The target was the apoptosis regulator Bcl-2 homolog from Poxviridae.

Target sequence: MDTKLFRETKDVLLSYIKYKHCSLIDCNKVTELNISNNLLNDQIINKINECKYSKNIYNSIIEIINNFSEWNVCIIILHITDILSLYYLHTKNNINDLITLISAALMEKNYNWMINNNGWDGFINFLK

Starting minibinder sequence: SLTPEEREKLQAKGRRLAAEGKKRLQRSMDLQAGPESPPPKEAAENAAVFAEIEETYSRLYDQ

Folding the sequences together gives this model.
């Protein structure tokens, strides 16, 4: 059970949406951590919002996260999830589909680094 | 399990599927602005695309 990182990522992102937008606290460790806004500026926020209209959201997310490395990629992925999920909150299926796409983008960029640094548990340690 | 060639091919497939997934997610959002859901055939096709995305990325990244 050592490397279910794609599935775990989907669970983490769903829990984060519940925390940020539904006032729910899930069992997931990430939902209680205060994620810094230091990486966000108007240019990054605008690029995230443009993903709503992108014909290839996967490439658009990749372009944003390529400006970051290591745990900062995970921070930006959580901000992307937060901002885009407001657009998709109307149905559970749309949220799950959005989470699947964002999780796929994180794997493409950061899988090797995360696997070598204890995955989401390593991220929690980074935030403490 | 995956050779480097198989992994590269599967990653390219994943990127194509993710692009299709976005188109289908946007269509689903557009229909929700009105009183109707996607036709049953379209809804099944959408679910199949996202199931294939999940399978592809699980093969790549879940050990």

All structures and binding effects described here were computed rather than measured.

## Trial 1: Y61S

Carrying Y61S, the predicted complex appeared far less stable than that of the template, the best design so far and initially the starting sequence. Tyr61, in the binder's second helix, had rested against target Met107 and Tyr111. With serine, no reliable binding pose emerged, probably because so small and polar a side chain could not cover these hydrophobic neighbours.

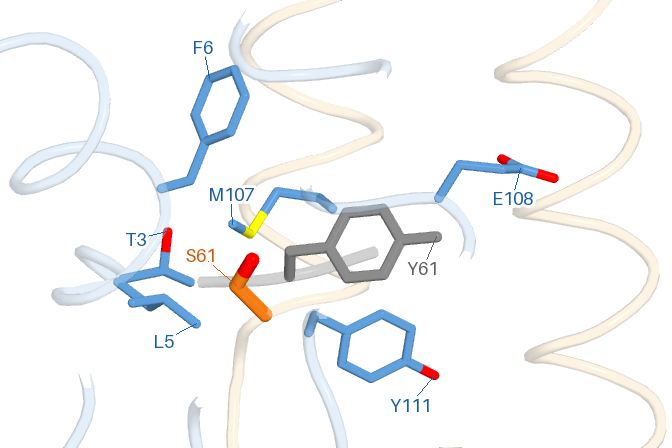
Y61S near target Thr3, Leu5, Phe6, Met107, Glu108 and Tyr111, with the old side chain gray, the new one orange and target residues blue. Dashes in these pictures mark polar contacts in a single prediction; the discussion ignores those that don't recur across predictions.

## Trial 2: F50L

The F50L variant was expected to bind far less tightly than the template. Binder Phe50, in helix 2, had lain against target Asp97, Thr100 and Leu101, whereas the variant could not be placed with confidence. Since leucine is also hydrophobic, the size or flat shape of the ring seemed to matter.

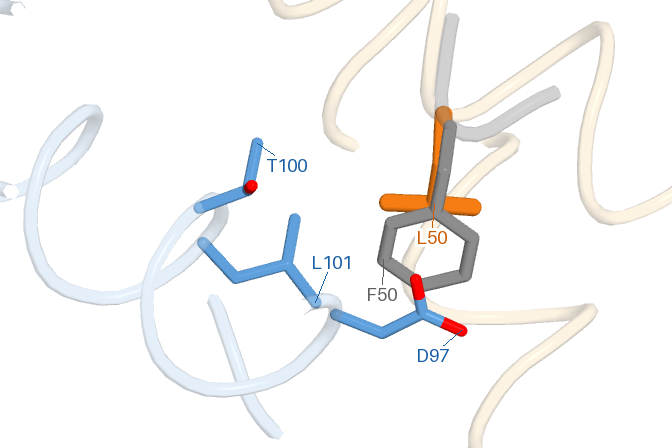
F50L beside target Asp97, Thr100 and Leu101.

## Trial 3: Y57K

Y57K greatly weakened predicted binding. From helix 2, binder Tyr57 had contacted target Phe6, Ala104 and Glu108 and hydrogen-bonded to target Tyr58. Lysine left the binding geometry uncertain, suggesting that a flexible, charged chain could not replace the ring, even with a glutamate nearby.

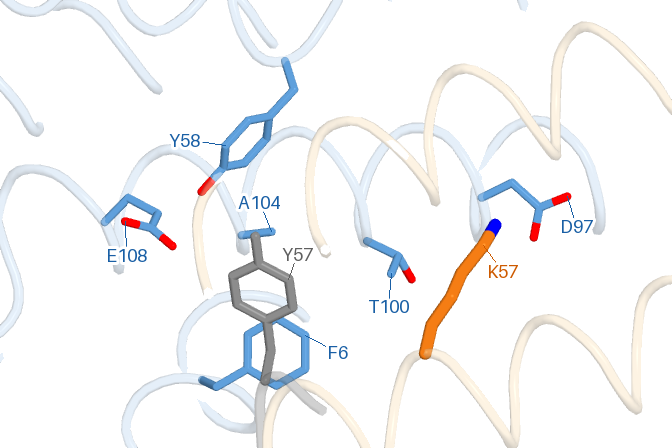
Y57K laid onto the earlier design's pose, with target Phe6, Tyr58, Asp97, Thr100, Ala104 and Glu108.

## Trial 4: E54M

With E54M, the modelled complex appeared about as stable as that of the template, which was retained. Binder Glu54, in helix 2, had formed a salt bridge with target Lys10 and a hydrogen bond to Thr100. Methionine only grazed these residues and target Phe6, so the polar pairings apparently offered little net benefit.

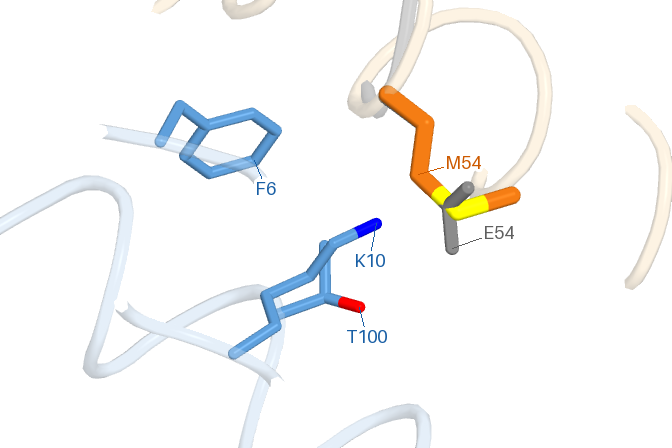
E54M beside target Phe6, Lys10 and Thr100.

## Trial 5: G21L

The G21L variant was predicted to bind much less tightly than the template. Binder Gly21, in helix 1, had just reached target Leu101, and leucine yielded no dependable pose. Glycine may have allowed a close approach that a branched side chain obstructed.

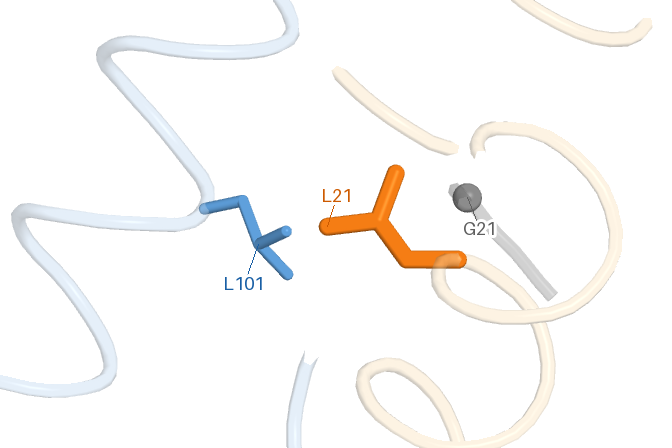
G21L beside target Leu101.

## Trial 6: R15Y

R15Y weakened computed binding. Binder Arg15, in helix 1, had formed a salt bridge with target Glu108, while tyrosine leaned on target Tyr58 instead. Farther along the helix, binder Gln32 lost its hydrogen bond to target Asn94. The ring may have shifted the helix, so the cost could not be assigned to the salt bridge alone.

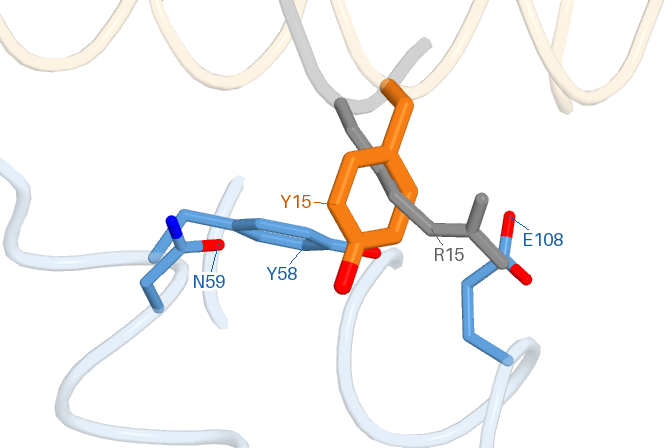
R15Y with target Tyr58, Asn59 and Glu108.

## Trial 7: P35G

Carrying P35G, the predicted complex appeared more stable, and this variant became the template. Neither proline nor glycine at this binder loop position made lasting contact with the target, but contacts changed elsewhere. Binder Lys22 moved from target Ile57 to Tyr58 and gained a hydrogen bond to Asn59. Binder Leu25 exchanged target Tyr88 for Leu101, and binder Tyr57 lost its hydrogen bond to target Tyr58. A more flexible loop plausibly let the helices settle differently.

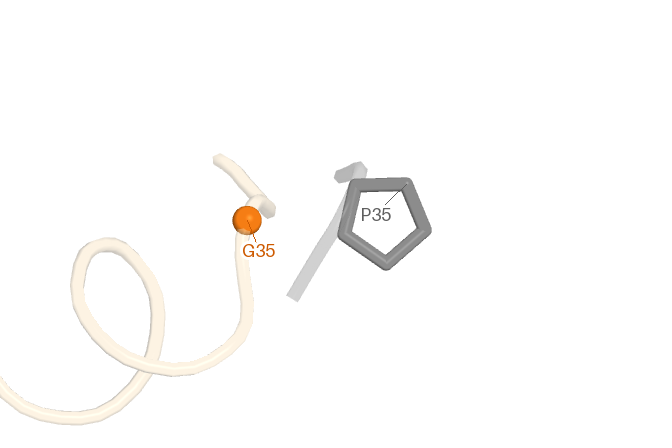
P35G with the old binder laid onto the new pose and no target residue near enough to draw.

## Trial 8: Q11Y

The Q11Y variant was expected to bind far less tightly than the new template. Binder Gln11, in helix 1, had only brushed target Glu108. Tyrosine packed against that residue, and binder Met29 gained contact with target Tyr87. These added contacts did not explain the loss.

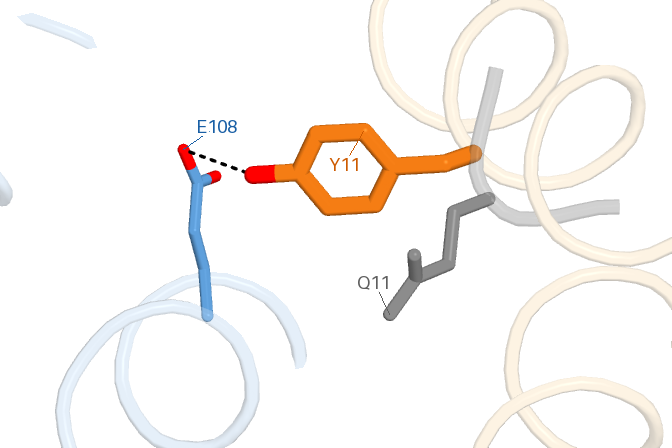
Q11Y beside target Glu108.

## Trial 9: F50L

F50L, now made on the template carrying P35G, again sharply weakened predicted binding. The contacts of binder Phe50 with target Asp97, Thr100 and Leu101 gave way to an uncertain pose. The altered loop evidently did not make leucine an adequate substitute.

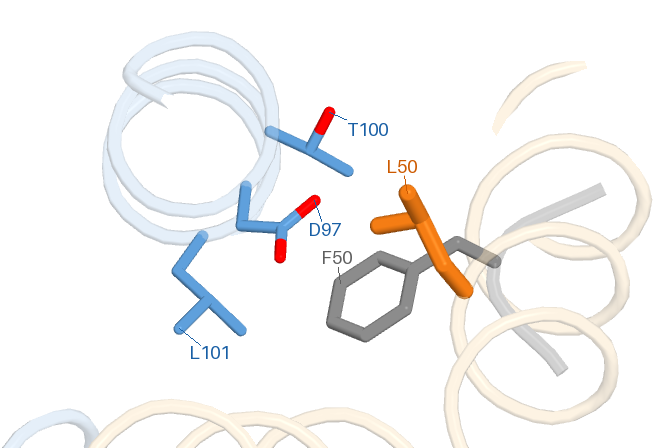
F50L with target Asp97, Thr100 and Leu101.

## Trial 10: Q11M

With Q11M, the modelled complex appeared about as stable as the template's, and the replacement was not kept. Methionine lay against target Glu108, which glutamine had scarcely reached. Tyrosine had made the same contact, so its penalty perhaps arose from rigid bulk that the flexible methionine lacked.

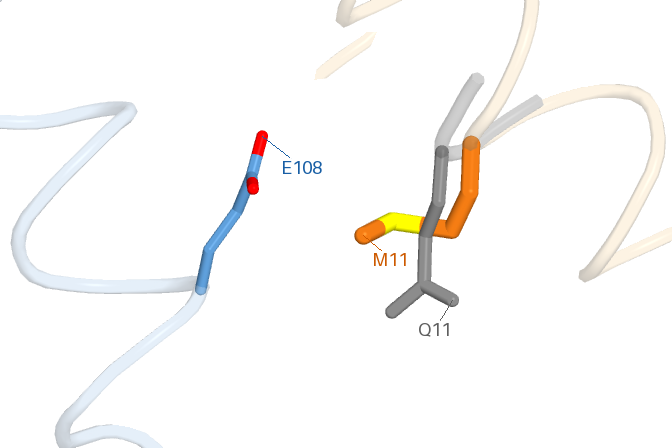
Q11M beside target Glu108.

## Trial 11: Q32D

The Q32D variant was predicted to bind about as well as the template, which stayed in place. Binder Gln32, in helix 1, had hydrogen-bonded to target Asn94 and the backbone of Tyr88 and Thr91, while resting on His90. The shorter aspartate kept only the His90 contact. Those bonds may have been worth little more than the bonds to water they replaced.

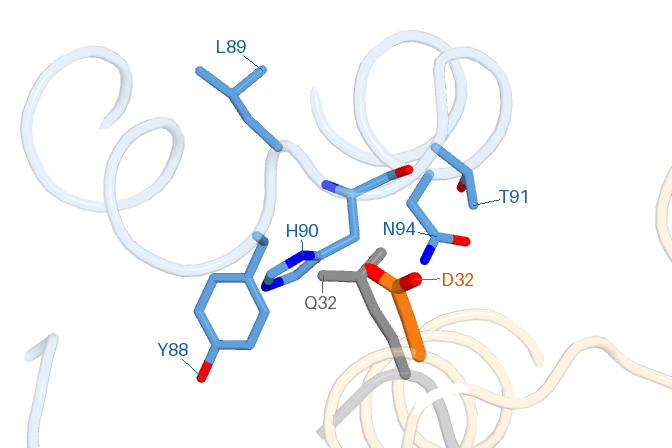
Q32D with target Tyr88, Leu89, His90, Thr91 and Asn94.

## Trial 12: K22A

K22A strengthened predicted binding and joined P35G in the template. In helix 1, binder Lys22 had contacted target Tyr58 and hydrogen-bonded to Asn59, whereas alanine sat against target Asn56. Binder Leu25 regained target Tyr88, binder Met29 met target Asn94, and binder Tyr57 recovered its hydrogen bond to target Tyr58. In exchange, Leu25 lost its packing with target Leu101, and Tyr57 its packing with target Glu108. A small, helix-favoring residue may have seated the helix better than a long, charged one.

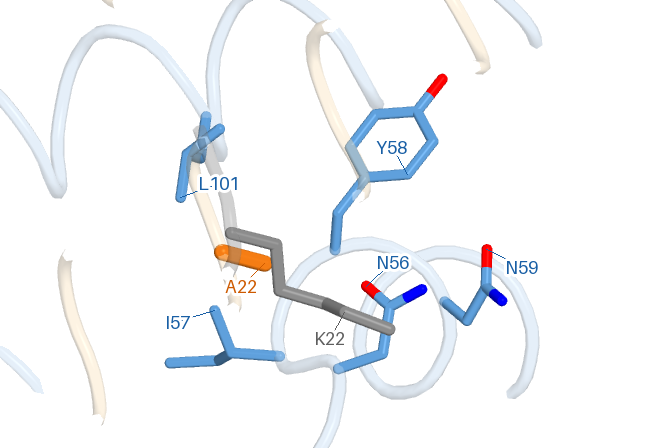
K22A with target Asn56, Ile57, Tyr58, Asn59 and Leu101.

## Trial 13: K23R

Carrying K23R, the computed complex appeared about as stable as the template's, and lysine was retained. Both side chains at this helix 1 position only skimmed target Lys55, as suited an exchange that preserved charge at the margin of the interface.

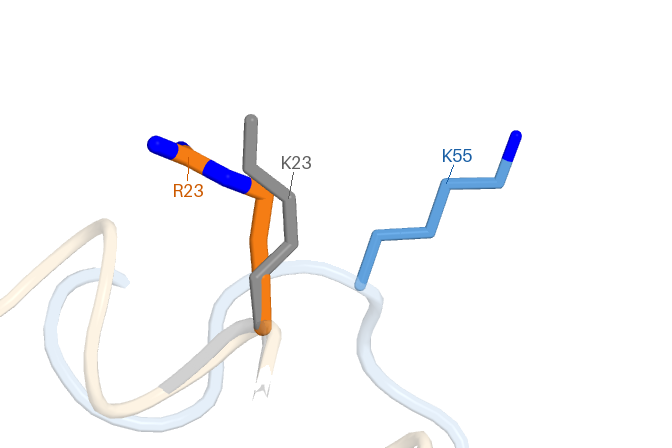
K23R beside target Lys55.

## Trial 14: L25I

The L25I variant was expected to bind about as well as the template and was not adopted. Binder Leu25, in helix 1, had contacted target Tyr88, Asn94, Asp97 and Leu98. Isoleucine kept Tyr88 and Asp97 and added Leu101, while binder Met29 and Gln32 lost their contacts with target Asn94. This patch seemed to accept either aliphatic shape.

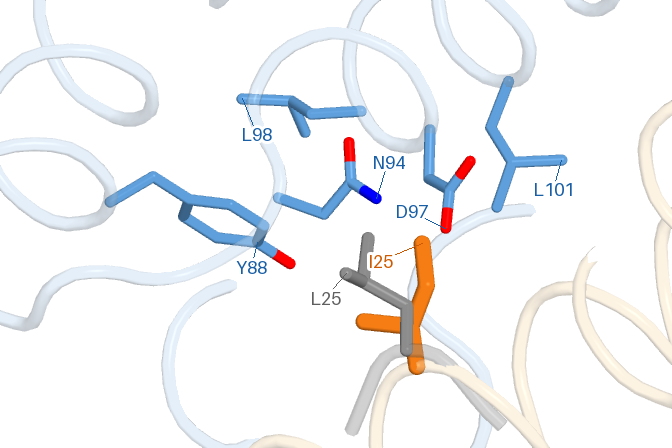
L25I with target Tyr88, Asn94, Asp97, Leu98 and Leu101.

## Trial 15: E54P

E54P weakened modelled binding. Proline rested on target Phe6 and gave up the bonds to Lys10 and Thr100. Target Met107 passed from binder Tyr61 to Tyr57, and binder Asp62 lost contact with target Lys4 and its hydrogen bond to the Leu5 backbone. Because methionine had shed the glutamate's bonds without evident cost, distortion of helix 2 by proline was the likelier cause.

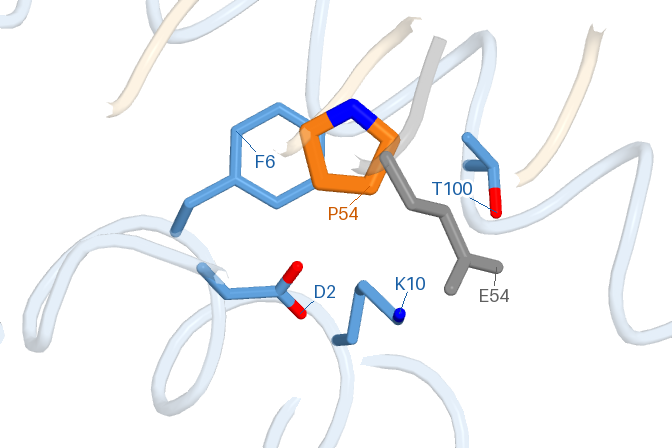
E54P with target Asp2, Phe6, Lys10 and Thr100.

## Trial 16: A18P

With A18P, the predicted complex appeared about as stable as the template's, so alanine remained. Both residues sat against target Tyr58 from helix 1. Binder Arg15 lost its packing and salt bridge with target Glu108, while binder Tyr57 traded its hydrogen bond to target Tyr58 for packing against Met107 and Glu108. These changes may have offset one another.

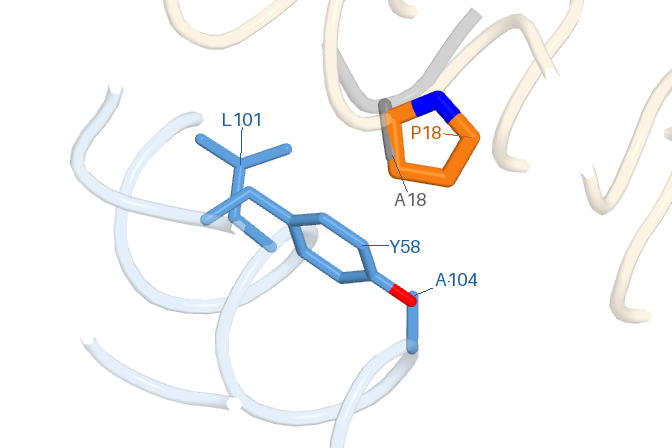
A18P with target Tyr58, Leu101 and Ala104.

## Trial 17: Q26A

The Q26A variant was predicted to bind about as tightly as the template and was not carried forward. Binder Gln26, in helix 1, had hydrogen-bonded to the backbone of target Lys52, while alanine made only glancing contact with Ser54. That bond therefore seemed dispensable.

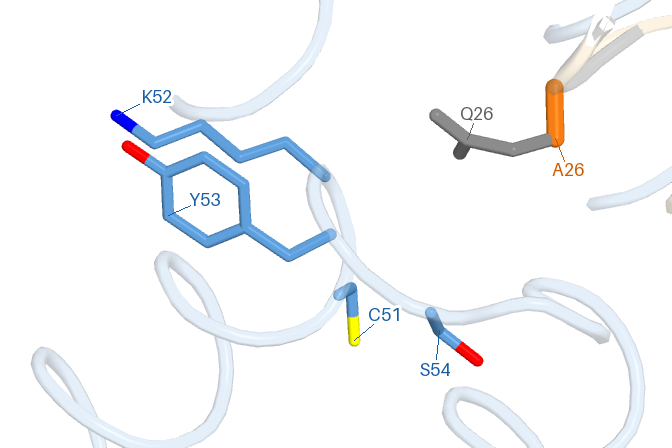
Q26A with target Cys51, Lys52, Tyr53 and Ser54.

## Trial 18: R15Q

R15Q left computed binding essentially unchanged, and the template stood. Glutamine replaced the salt bridge to target Glu108 with a hydrogen bond. Binder Gln32 also gained a hydrogen bond to target Thr91, and binder Tyr57 packed against Glu108. Taken with R15Y, this suggested that a flexible polar side chain suited the position, charged or not.

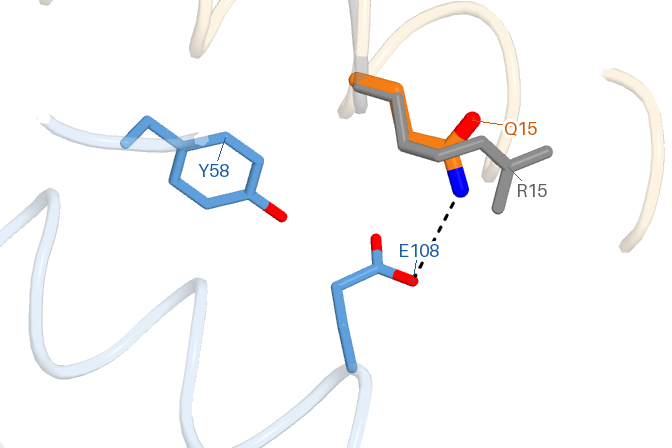
R15Q with target Tyr58 and Glu108.

## The final design

The best design overall carried P35G/K22A and was predicted to bind far better than the starting sequence.

Final sequence: SLTPEEREKLQAKGRRLAAEGAKRLQRSMDLQAGGESPPPKEAAENAAVFAEIEETYSRLYDQ

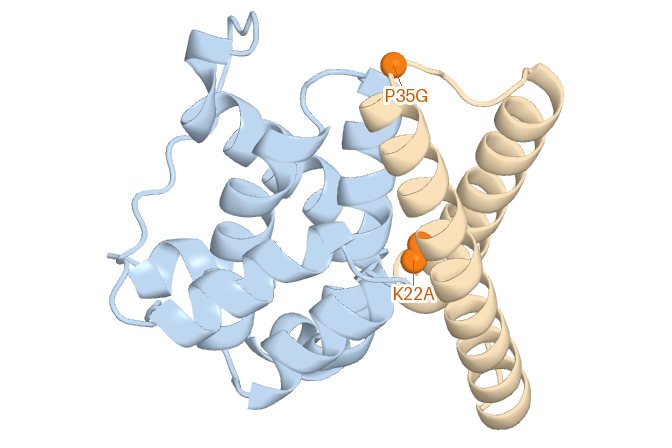
The whole final complex, with the target pale blue, the binder pale orange and the P35G/K22A side-chain changes as orange spheres.

The predictions favored a binder with an aromatic face on helix 2: Phe50 against target Asp97, Thr100 and Leu101, Tyr57 among target Phe6, Tyr58, Ala104 and Glu108, and Tyr61 against target Met107 and Tyr111. On helix 1 they favored small residues at positions 21 and 22, and accepted leucine or isoleucine at 25 and arginine or glutamine at 15. Glycine was preferred to proline at loop position 35. Binder Met29 and Ile53 added packing, and Asp62 and Gln63 bonded to the target's N-terminal backbone, but none of these was varied.

The polar bonds from binder positions 26, 32 and 54 could each be given up with little predicted effect, and extra contacts did not guarantee a gain. The replacements to avoid, by these predictions, were those that removed a ring from helix 2, put leucine at position 21, placed tyrosine at 11 or 15, or introduced proline at 54.